# Fitting a nanobody to a DUF1659 protein

How does a binder grip a largely helical surface where greasy side chains lie among charged and polar ones? It has to cover the hydrocarbon without stranding groups that need water or a hydrogen-bond partner. Here the target is a DUF1659 domain-containing protein from Lachnotalea sp. AF33-28, and the binder is a nanobody.

Target sequence: MKCAGKRRGWGRKMNKNHLIGTKELTYDNAHKMKLEYFLISEDRERTRSLYGIRIRKTVDARQVETETTPALSASRDFVEQMIYKLMVNTVTPITLYEVVDDLIG

Starting nanobody: QVQLQESGGGLVQPGGSLRLSCAASGSDFSKYIFGWYRQPPGKQREWVATINGDGDTVYADSVKGRFAISRDNAKNTVYLQMNDLKPEDTAVYYCNAFYGSSSSWGQGTQVTVSS

Here is the predicted structure of the unmutated complex.
């Protein structure tokens, strides 16, 4: 599945954010960047839930950037494992779609 | 394509330490992202720590400051140093290797923390 060029969207039912982890970094000797990595889920009435990823970036307690994938899999474990790889590689909202597409192949 | 074998588990008292090893066989060890996961009795497998090819690490909150993941590219081995162990750390610990769309798991090693 390819994320780039796809319309971001979840179904009409509410989705849920579950914070998986946070990375805080200092760069340029002064600025602090905070990256929050979320598992996004949509509960479905008669089928398994679908899961995706959201990354939120904050710089110096301001300037919020957020990016959200479409539904990636019905497997929570698969998407969570992907999130851990995004975290260890310090993936940001701007590169989220390209990195996820590379991970999925 | 990569094969993983965990070792180093055992029985330890609360507050004790263990070092787990994950020997990887196959080519291209340095390109893999490795992780440790654990499955407590009667619970689903949960993430513990991840290390990338450059040696960067991330940890689950429950183990930060107590566990350290590392890798030795010369020995094709990944380690999990576990300190200040607690009864809730009791689980089967699994090593995982990831590259591209490929994911491999070891068979696990039992860690039991009990007084």
């Amino acid at each position: 599945m390819k994320c780039a060029g796809k319309r971001r969207g979840w179904g009409r039912k509410m989705n849920k954010n579950h914070l998986i982890g946070t990375k805080e970094l200092t760069y340029d000797n002064a600025h602090k960047m905070k990256l929050e990595y979320f598992l996004i889920s949509e509960d479905r009435e008669r089928t398994r839930s679908l899961y995706g990823i959201r990354i939120r970036k904050t710089v110096d307690a301001r300037q919020v950037e957020t990016e959200t994938t479409p539904a990636l899999s019905a497997s929570r474990d698969f998407v969570e494992q992907m999130i851990y790889k995004l975290m260890v590689n310090t993936v940001t909202p701007i590169t989220l779609y390209e990195v996820v597409d590379d991970l999925i192949g | 394509q990569v094969q993983l074998q965990e070792s180093g588990g055992g029985l330890v008292q609360p507050g004790g330490s263990l070092r787990l090893s994950c020997a990887a066989s196959g080519s291209d060890f340095s390109k893999y992202i490795f992780g440790w996961y654990r499955q407590p009795p009667g619970k689903q497998r949960e993430w513990v720590a991840t290390i990338n090819g450059d040696g960067d690490t991330v940890y689950a909150d429950s183990v930060k400051g107590r566990f350290a993941i590392s890798r030795d590219n010369a020995k094709n081995t990944v380690y999990l140093q576990m300190n200040d162990l607690k009864p809730e750390d009791t689980a089967v610990y699994y090593c995982n290797a990831f590259y591209g769309s490929s994911s491999s798991w070891g068979q696990g090693t039992q860690v039991t923390v009990s007084s």

All structures and outcomes here are a model's predictions, plausible but untested by experiment. Numbering runs sequentially along each chain, without an antibody scheme. Every change is to the binder, and each variant is built on and compared with the baseline, the best design so far.

## I51Y, D56W and V58Y

In CDR2, I51 and D56 graze the target's V88, while V58 rests against its K23, M87 and V88. Are three aromatic replacements likely to reinforce the interaction?

No, they likely undermine it severely. The model finds no reliable placement for the binder. Crowding is plausible, but no single change can be blamed.

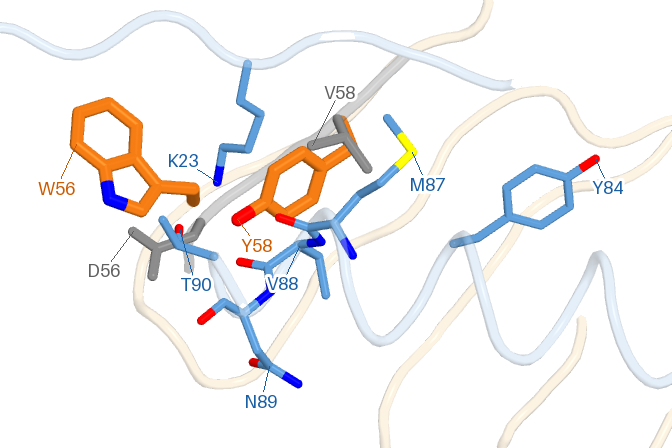
V58Y and D56W laid onto the baseline's pose near target K23, M87 and V88, with old side chains gray, new ones orange and target residues blue. These views use one predicted model apiece and draw its polar contacts as dashes; the discussion ignores those that don't recur across predictions.

## V58T

V58 meets the target's K23, M87 and V88 with a purely hydrocarbon side chain. Does the similarly shaped threonine affect binding?

It seems to: predicted binding weakens. T58 keeps the same neighbors, so the likely cost is a hydroxyl replacing a methyl against a greasy patch.

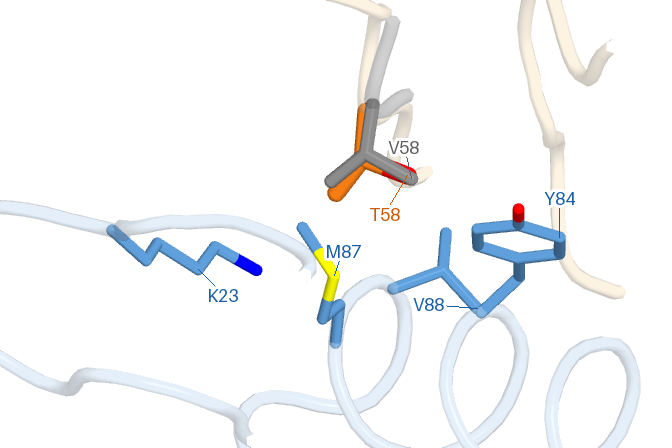
V58T beside target K23, Y84, M87 and V88.

## F98W

In CDR3, F98 lies against the target's K85 and L103. Where does a tryptophan variant stand relative to the baseline?

Ahead in predicted binding, so F98W is carried forward. W98 contacts the target's F78, Q81 and K85, and the binder's framework R45 gains a salt bridge with target D77. The larger ring probably covers more of the helix face.

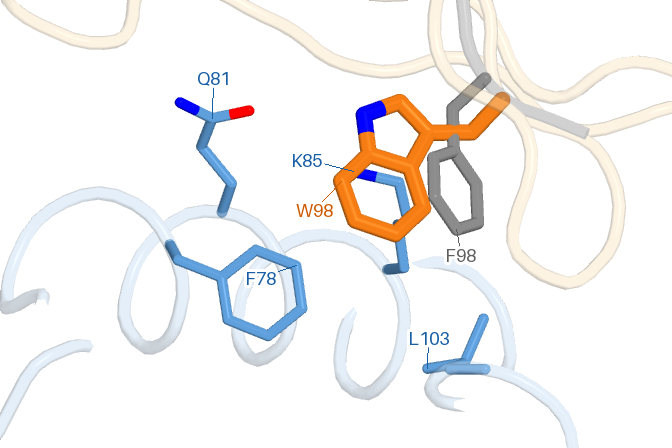
F98W among target F78, Q81, K85 and L103.

## G100F

G100 in CDR3 only brushes the target's D102 and L103. Does phenylalanine here strengthen, weaken or preserve binding?

It weakens it, by the model's estimate. F100 makes the same marginal contacts, which leave the loss unexplained. The loop may depend on glycine's flexibility.

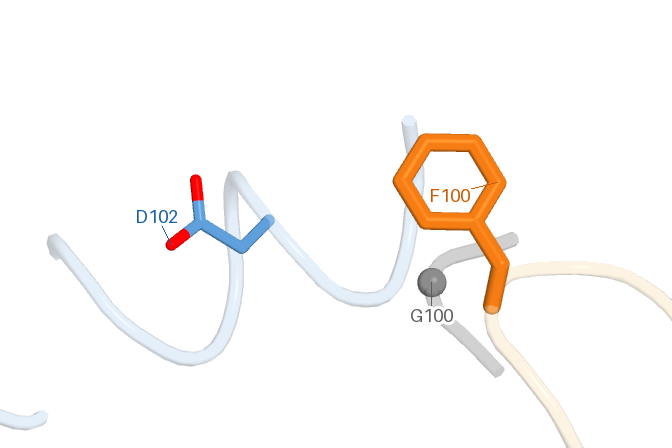
G100F near target D102.

## N52L

N52 in CDR2 leans on the target's V88 and hydrogen-bonds to that residue's backbone and to target N89. Is leucine worth trying?

Probably not; binding is predicted to fall sharply, and the complex has no dependable arrangement. Leucine is about the same size, but its side chain cannot make the hydrogen bonds that likely anchor this loop.

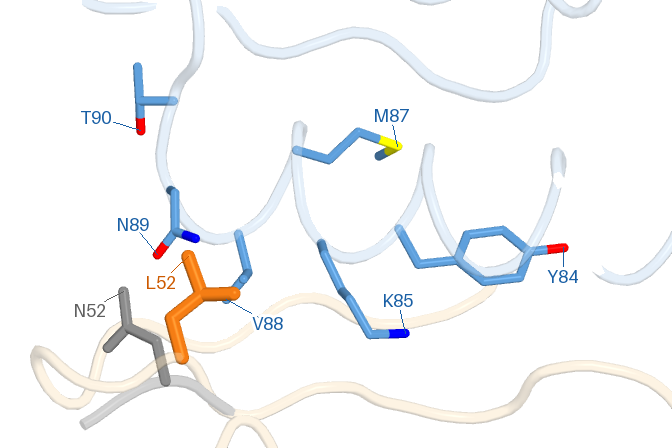
N52L laid onto the baseline's pose near target V88 and N89.

## T57M

T57 in CDR2 has only glancing contact with the target's V88. Can a methionine variant out-bind the baseline?

No, it is predicted to tie, and T57 stays. M57 also just skims the target's V88, so the extra length apparently finds nothing to cover.

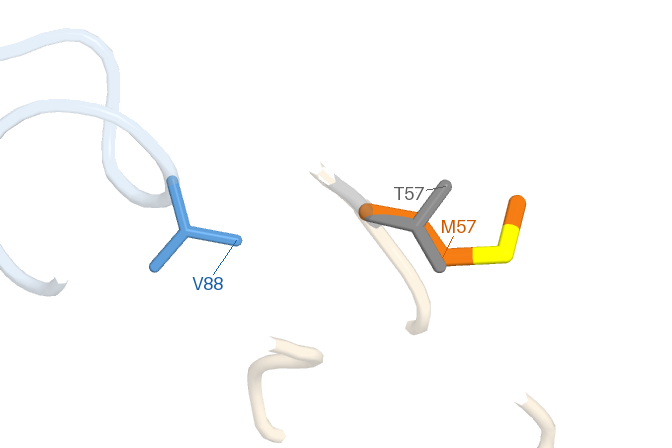
T57M near target V88.

## I33V, N96Y and G100A

I33 in CDR1 rests on the target's K85. In CDR3, N96 grazes target Q81 and K85, and G100 grazes target D102 and L103. Are these changes likely to reinforce the interaction?

No, they likely undermine it badly, leaving the binder's position uncertain. Lost packing at 33, extra bulk at 96 or a stiffer loop at 100 could each contribute.

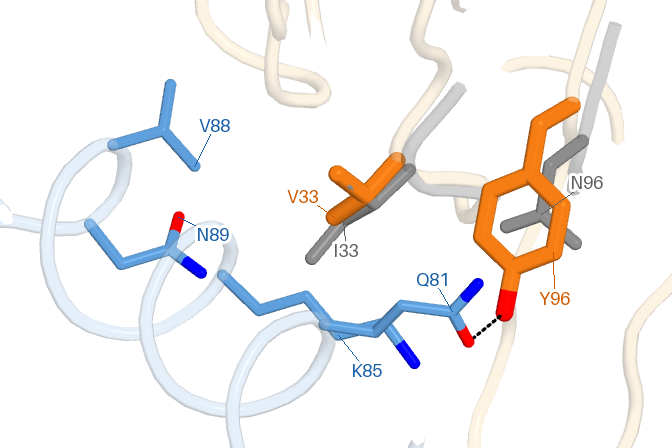
I33V and N96Y with target Q81, K85, V88 and N89.

## N52E

The amide of N52 hydrogen-bonds to the target's N89 and V88 backbone. Does glutamate, which is also polar, affect binding?

It seems to: predicted binding weakens greatly, with no trustworthy docking. Glutamate is longer, charged and normally unable to donate a hydrogen bond. Together with N52L, this suggests the site needs the amide's particular bonding pattern.

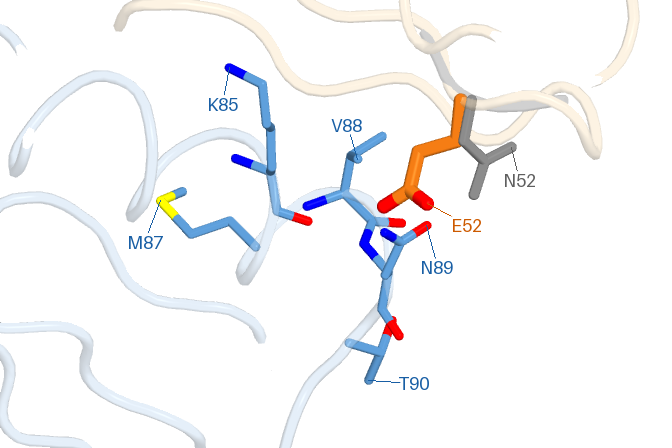
N52E laid onto the baseline's pose near target K85, V88 and N89.

## N52H, V58N and G100A

N52 bonds to the target's V88 and N89, V58 covers its K23, M87 and V88, and G100 skims its D102 and L103. Where does this variant stand against the baseline?

Far behind in predicted binding, and the model cannot place it with assurance. Losing the amide at 52 and adding polarity at 58 both echo earlier setbacks, though their shares cannot be separated.

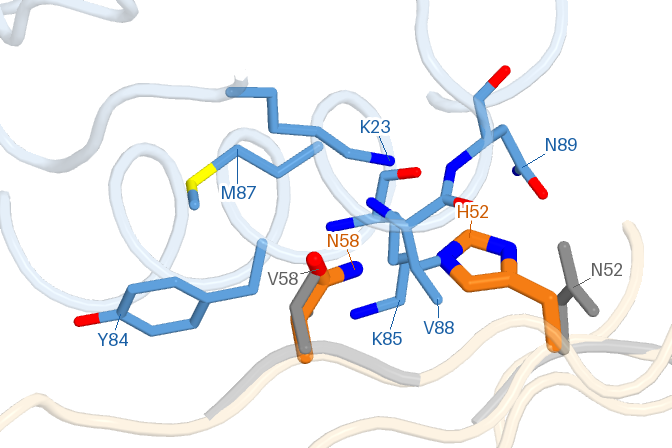
V58N and N52H laid onto the baseline's pose near target K23, M87, V88 and N89.

## V58I

V58 sits against the target's K23, M87 and V88. Does isoleucine, one carbon larger, strengthen, weaken or preserve binding?

It strengthens it, by this estimate, and V58I joins the baseline. I58 keeps target M87 and V88 and trades K23 for Y84, while the binder's framework Y37 loses its contact with that tyrosine. The added carbon probably fills the hydrophobic patch more snugly.

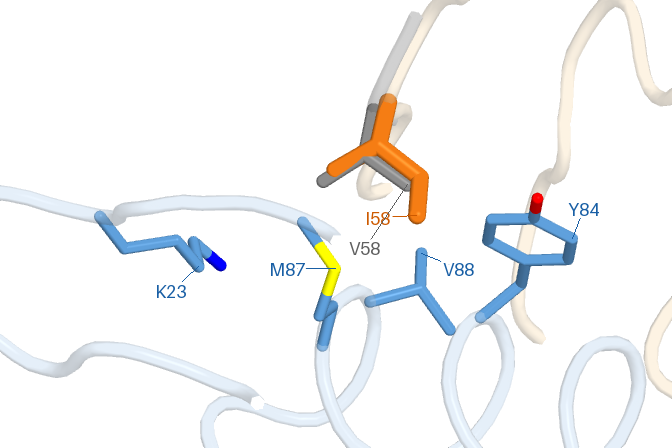
V58I beside target K23, Y84, M87 and V88.

## T57S

T57 lies at the fringe of the target's V88. Is trimming it to serine worthwhile?

Not for binding; no difference is expected, and the baseline stands. S57 keeps the same faint contact. With both methionine and serine tolerated, this side chain seems to contribute little.

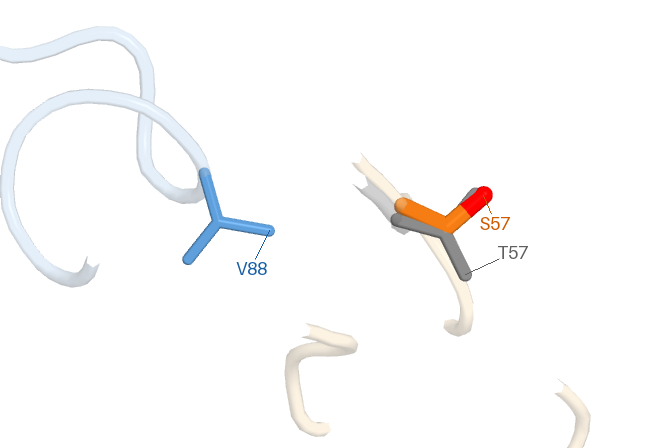
T57S near target V88.

## N52S, D56F and T57F

N52 hydrogen-bonds to the target's V88 and N89, while D56 and T57 only brush that valine. Can this variant out-bind the baseline?

No, it is predicted to fall far short, with no credible bound arrangement. Serine may be too short to replace the amide's bonds, but the two new rings could also be responsible.

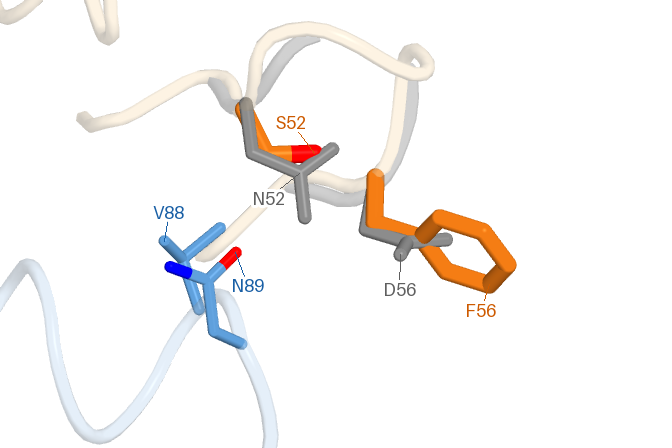
D56F and N52S laid onto the baseline's pose near target V88 and N89.

## S101G

S101 in CDR3 rests against the target's I104. Is glycine likely to reinforce the interaction?

No, it likely leaves it as is, and the baseline keeps S101. G101 gives up that contact for a backbone-to-backbone hydrogen bond with target L103, and the binder's W98 also bonds to the L103 backbone. Gains and losses may roughly cancel.

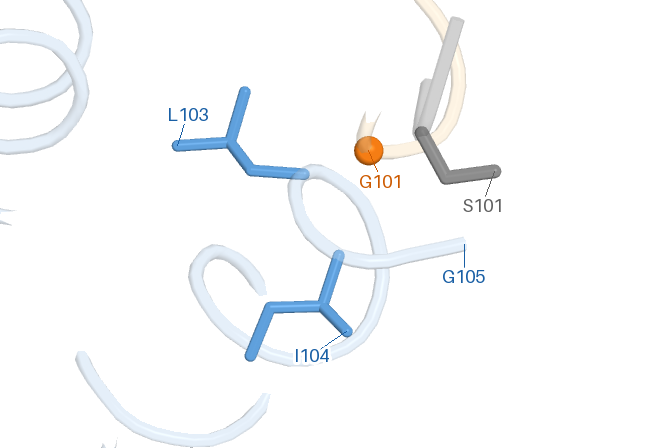
S101G beside target L103, I104 and G105.

## I58F

I58 nestles against the target's Y84, M87 and V88. Does the larger phenylalanine affect binding?

It seems to: predicted binding drops steeply, and the model settles on no convincing complex. Both residues are hydrophobic, so the rigid ring probably exceeds the space or has the wrong shape.

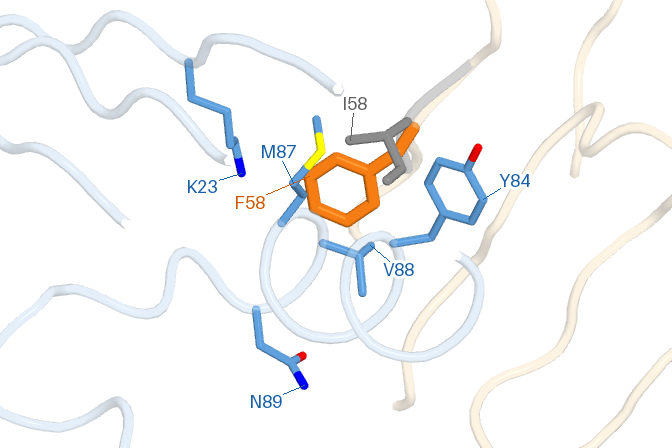
I58F laid onto the baseline's pose near target Y84, M87 and V88.

## S30G, T57S and S101G

S30 in CDR1 has no lasting contact with the target, T57 grazes its V88, and S101 touches its I104. Where does this combination stand against the baseline?

Level in predicted binding, so it is not kept. G30 stays out of contact and S57 remains marginal. G101 and W98 again bond to the target's L103 backbone, and the binder's S103 gains a hydrogen bond to target Q81. Extra hydrogen bonds need not help, perhaps because they replace bonds to water.

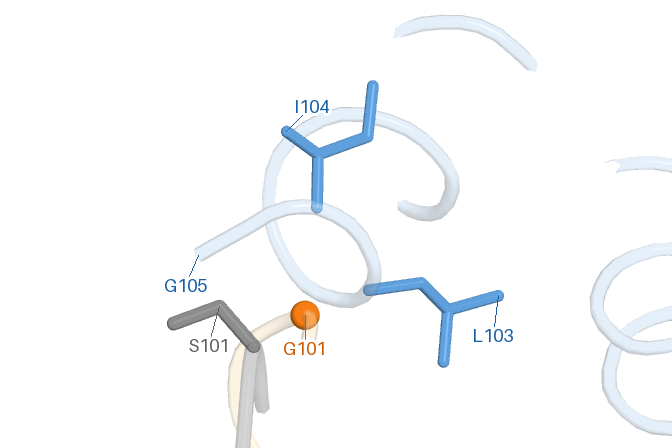
S101G with target L103, I104 and G105.

## T57S, S101G and S102V

T57 skims the target's V88 and S101 meets its I104, while the binder's S102 in CDR3 makes no persistent contact. Do these changes strengthen, weaken or preserve binding?

They strengthen it, by this estimate, and all three are kept. G101 and W98 bond to the target's L103 backbone and the binder's S103 to target Q81, while framework Y37 loses contact with that glutamine. S57 still only skims the target.

The same bonds appear in the preceding, level variant, and V102 has no regular target contact, so contacts do not explain the gain. Valine may help shape the loop, but it is never tested alone.

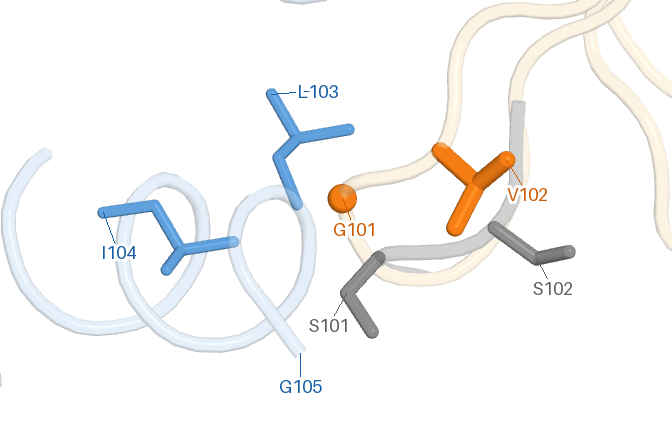
S101G and S102V near target L103, I104 and G105.

## What this target wants

The best design carries T57S, V58I, F98W, S101G and S102V. It is predicted to bind far better than the start, and its interface is modelled with confidence.

Final nanobody: QVQLQESGGGLVQPGGSLRLSCAASGSDFSKYIFGWYRQPPGKQREWVATINGDGDSIYADSVKGRFAISRDNAKNTVYLQMNDLKPEDTAVYYCNAWYGGVSSWGQGTQVTVSS

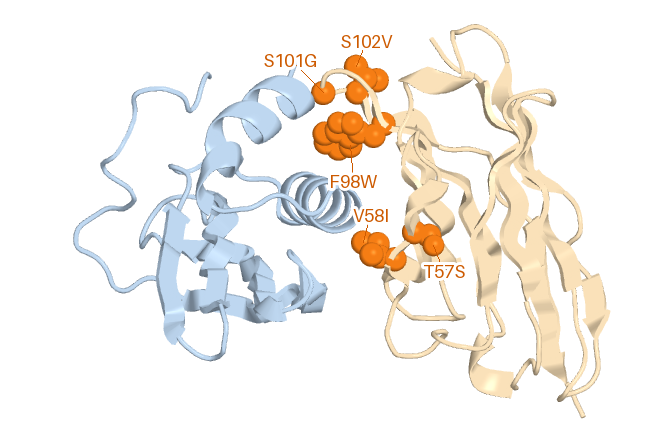
The whole final complex, with the target pale blue, the binder pale orange and side chains that differ from the start as orange spheres.

The predictions favor a large aromatic at binder position 98, where tryptophan ends up contacting the target's F78, Q81, M82, K85 and L103. At 58 they favor a branched hydrocarbon, best of all isoleucine, against target Y84, M87 and V88. At 52 they favor asparagine, which in the final model lies against target V88 and hydrogen-bonds to N89.

Around these, the binder's I33, W47 and T50 cover target K85, Y84 and V88 respectively, and R45 pairs with target D77. In CDR3, N96, G101 and S103 hydrogen-bond to target K85, the L103 backbone and Q81. The G101 and V102 pair is favored only as part of a combination, and position 57 accepts threonine, serine or methionine.

The predictions argue against replacing N52, putting a polar or aromatic side chain at 58, placing phenylalanine at 100, or loading CDR2 with several rings at once.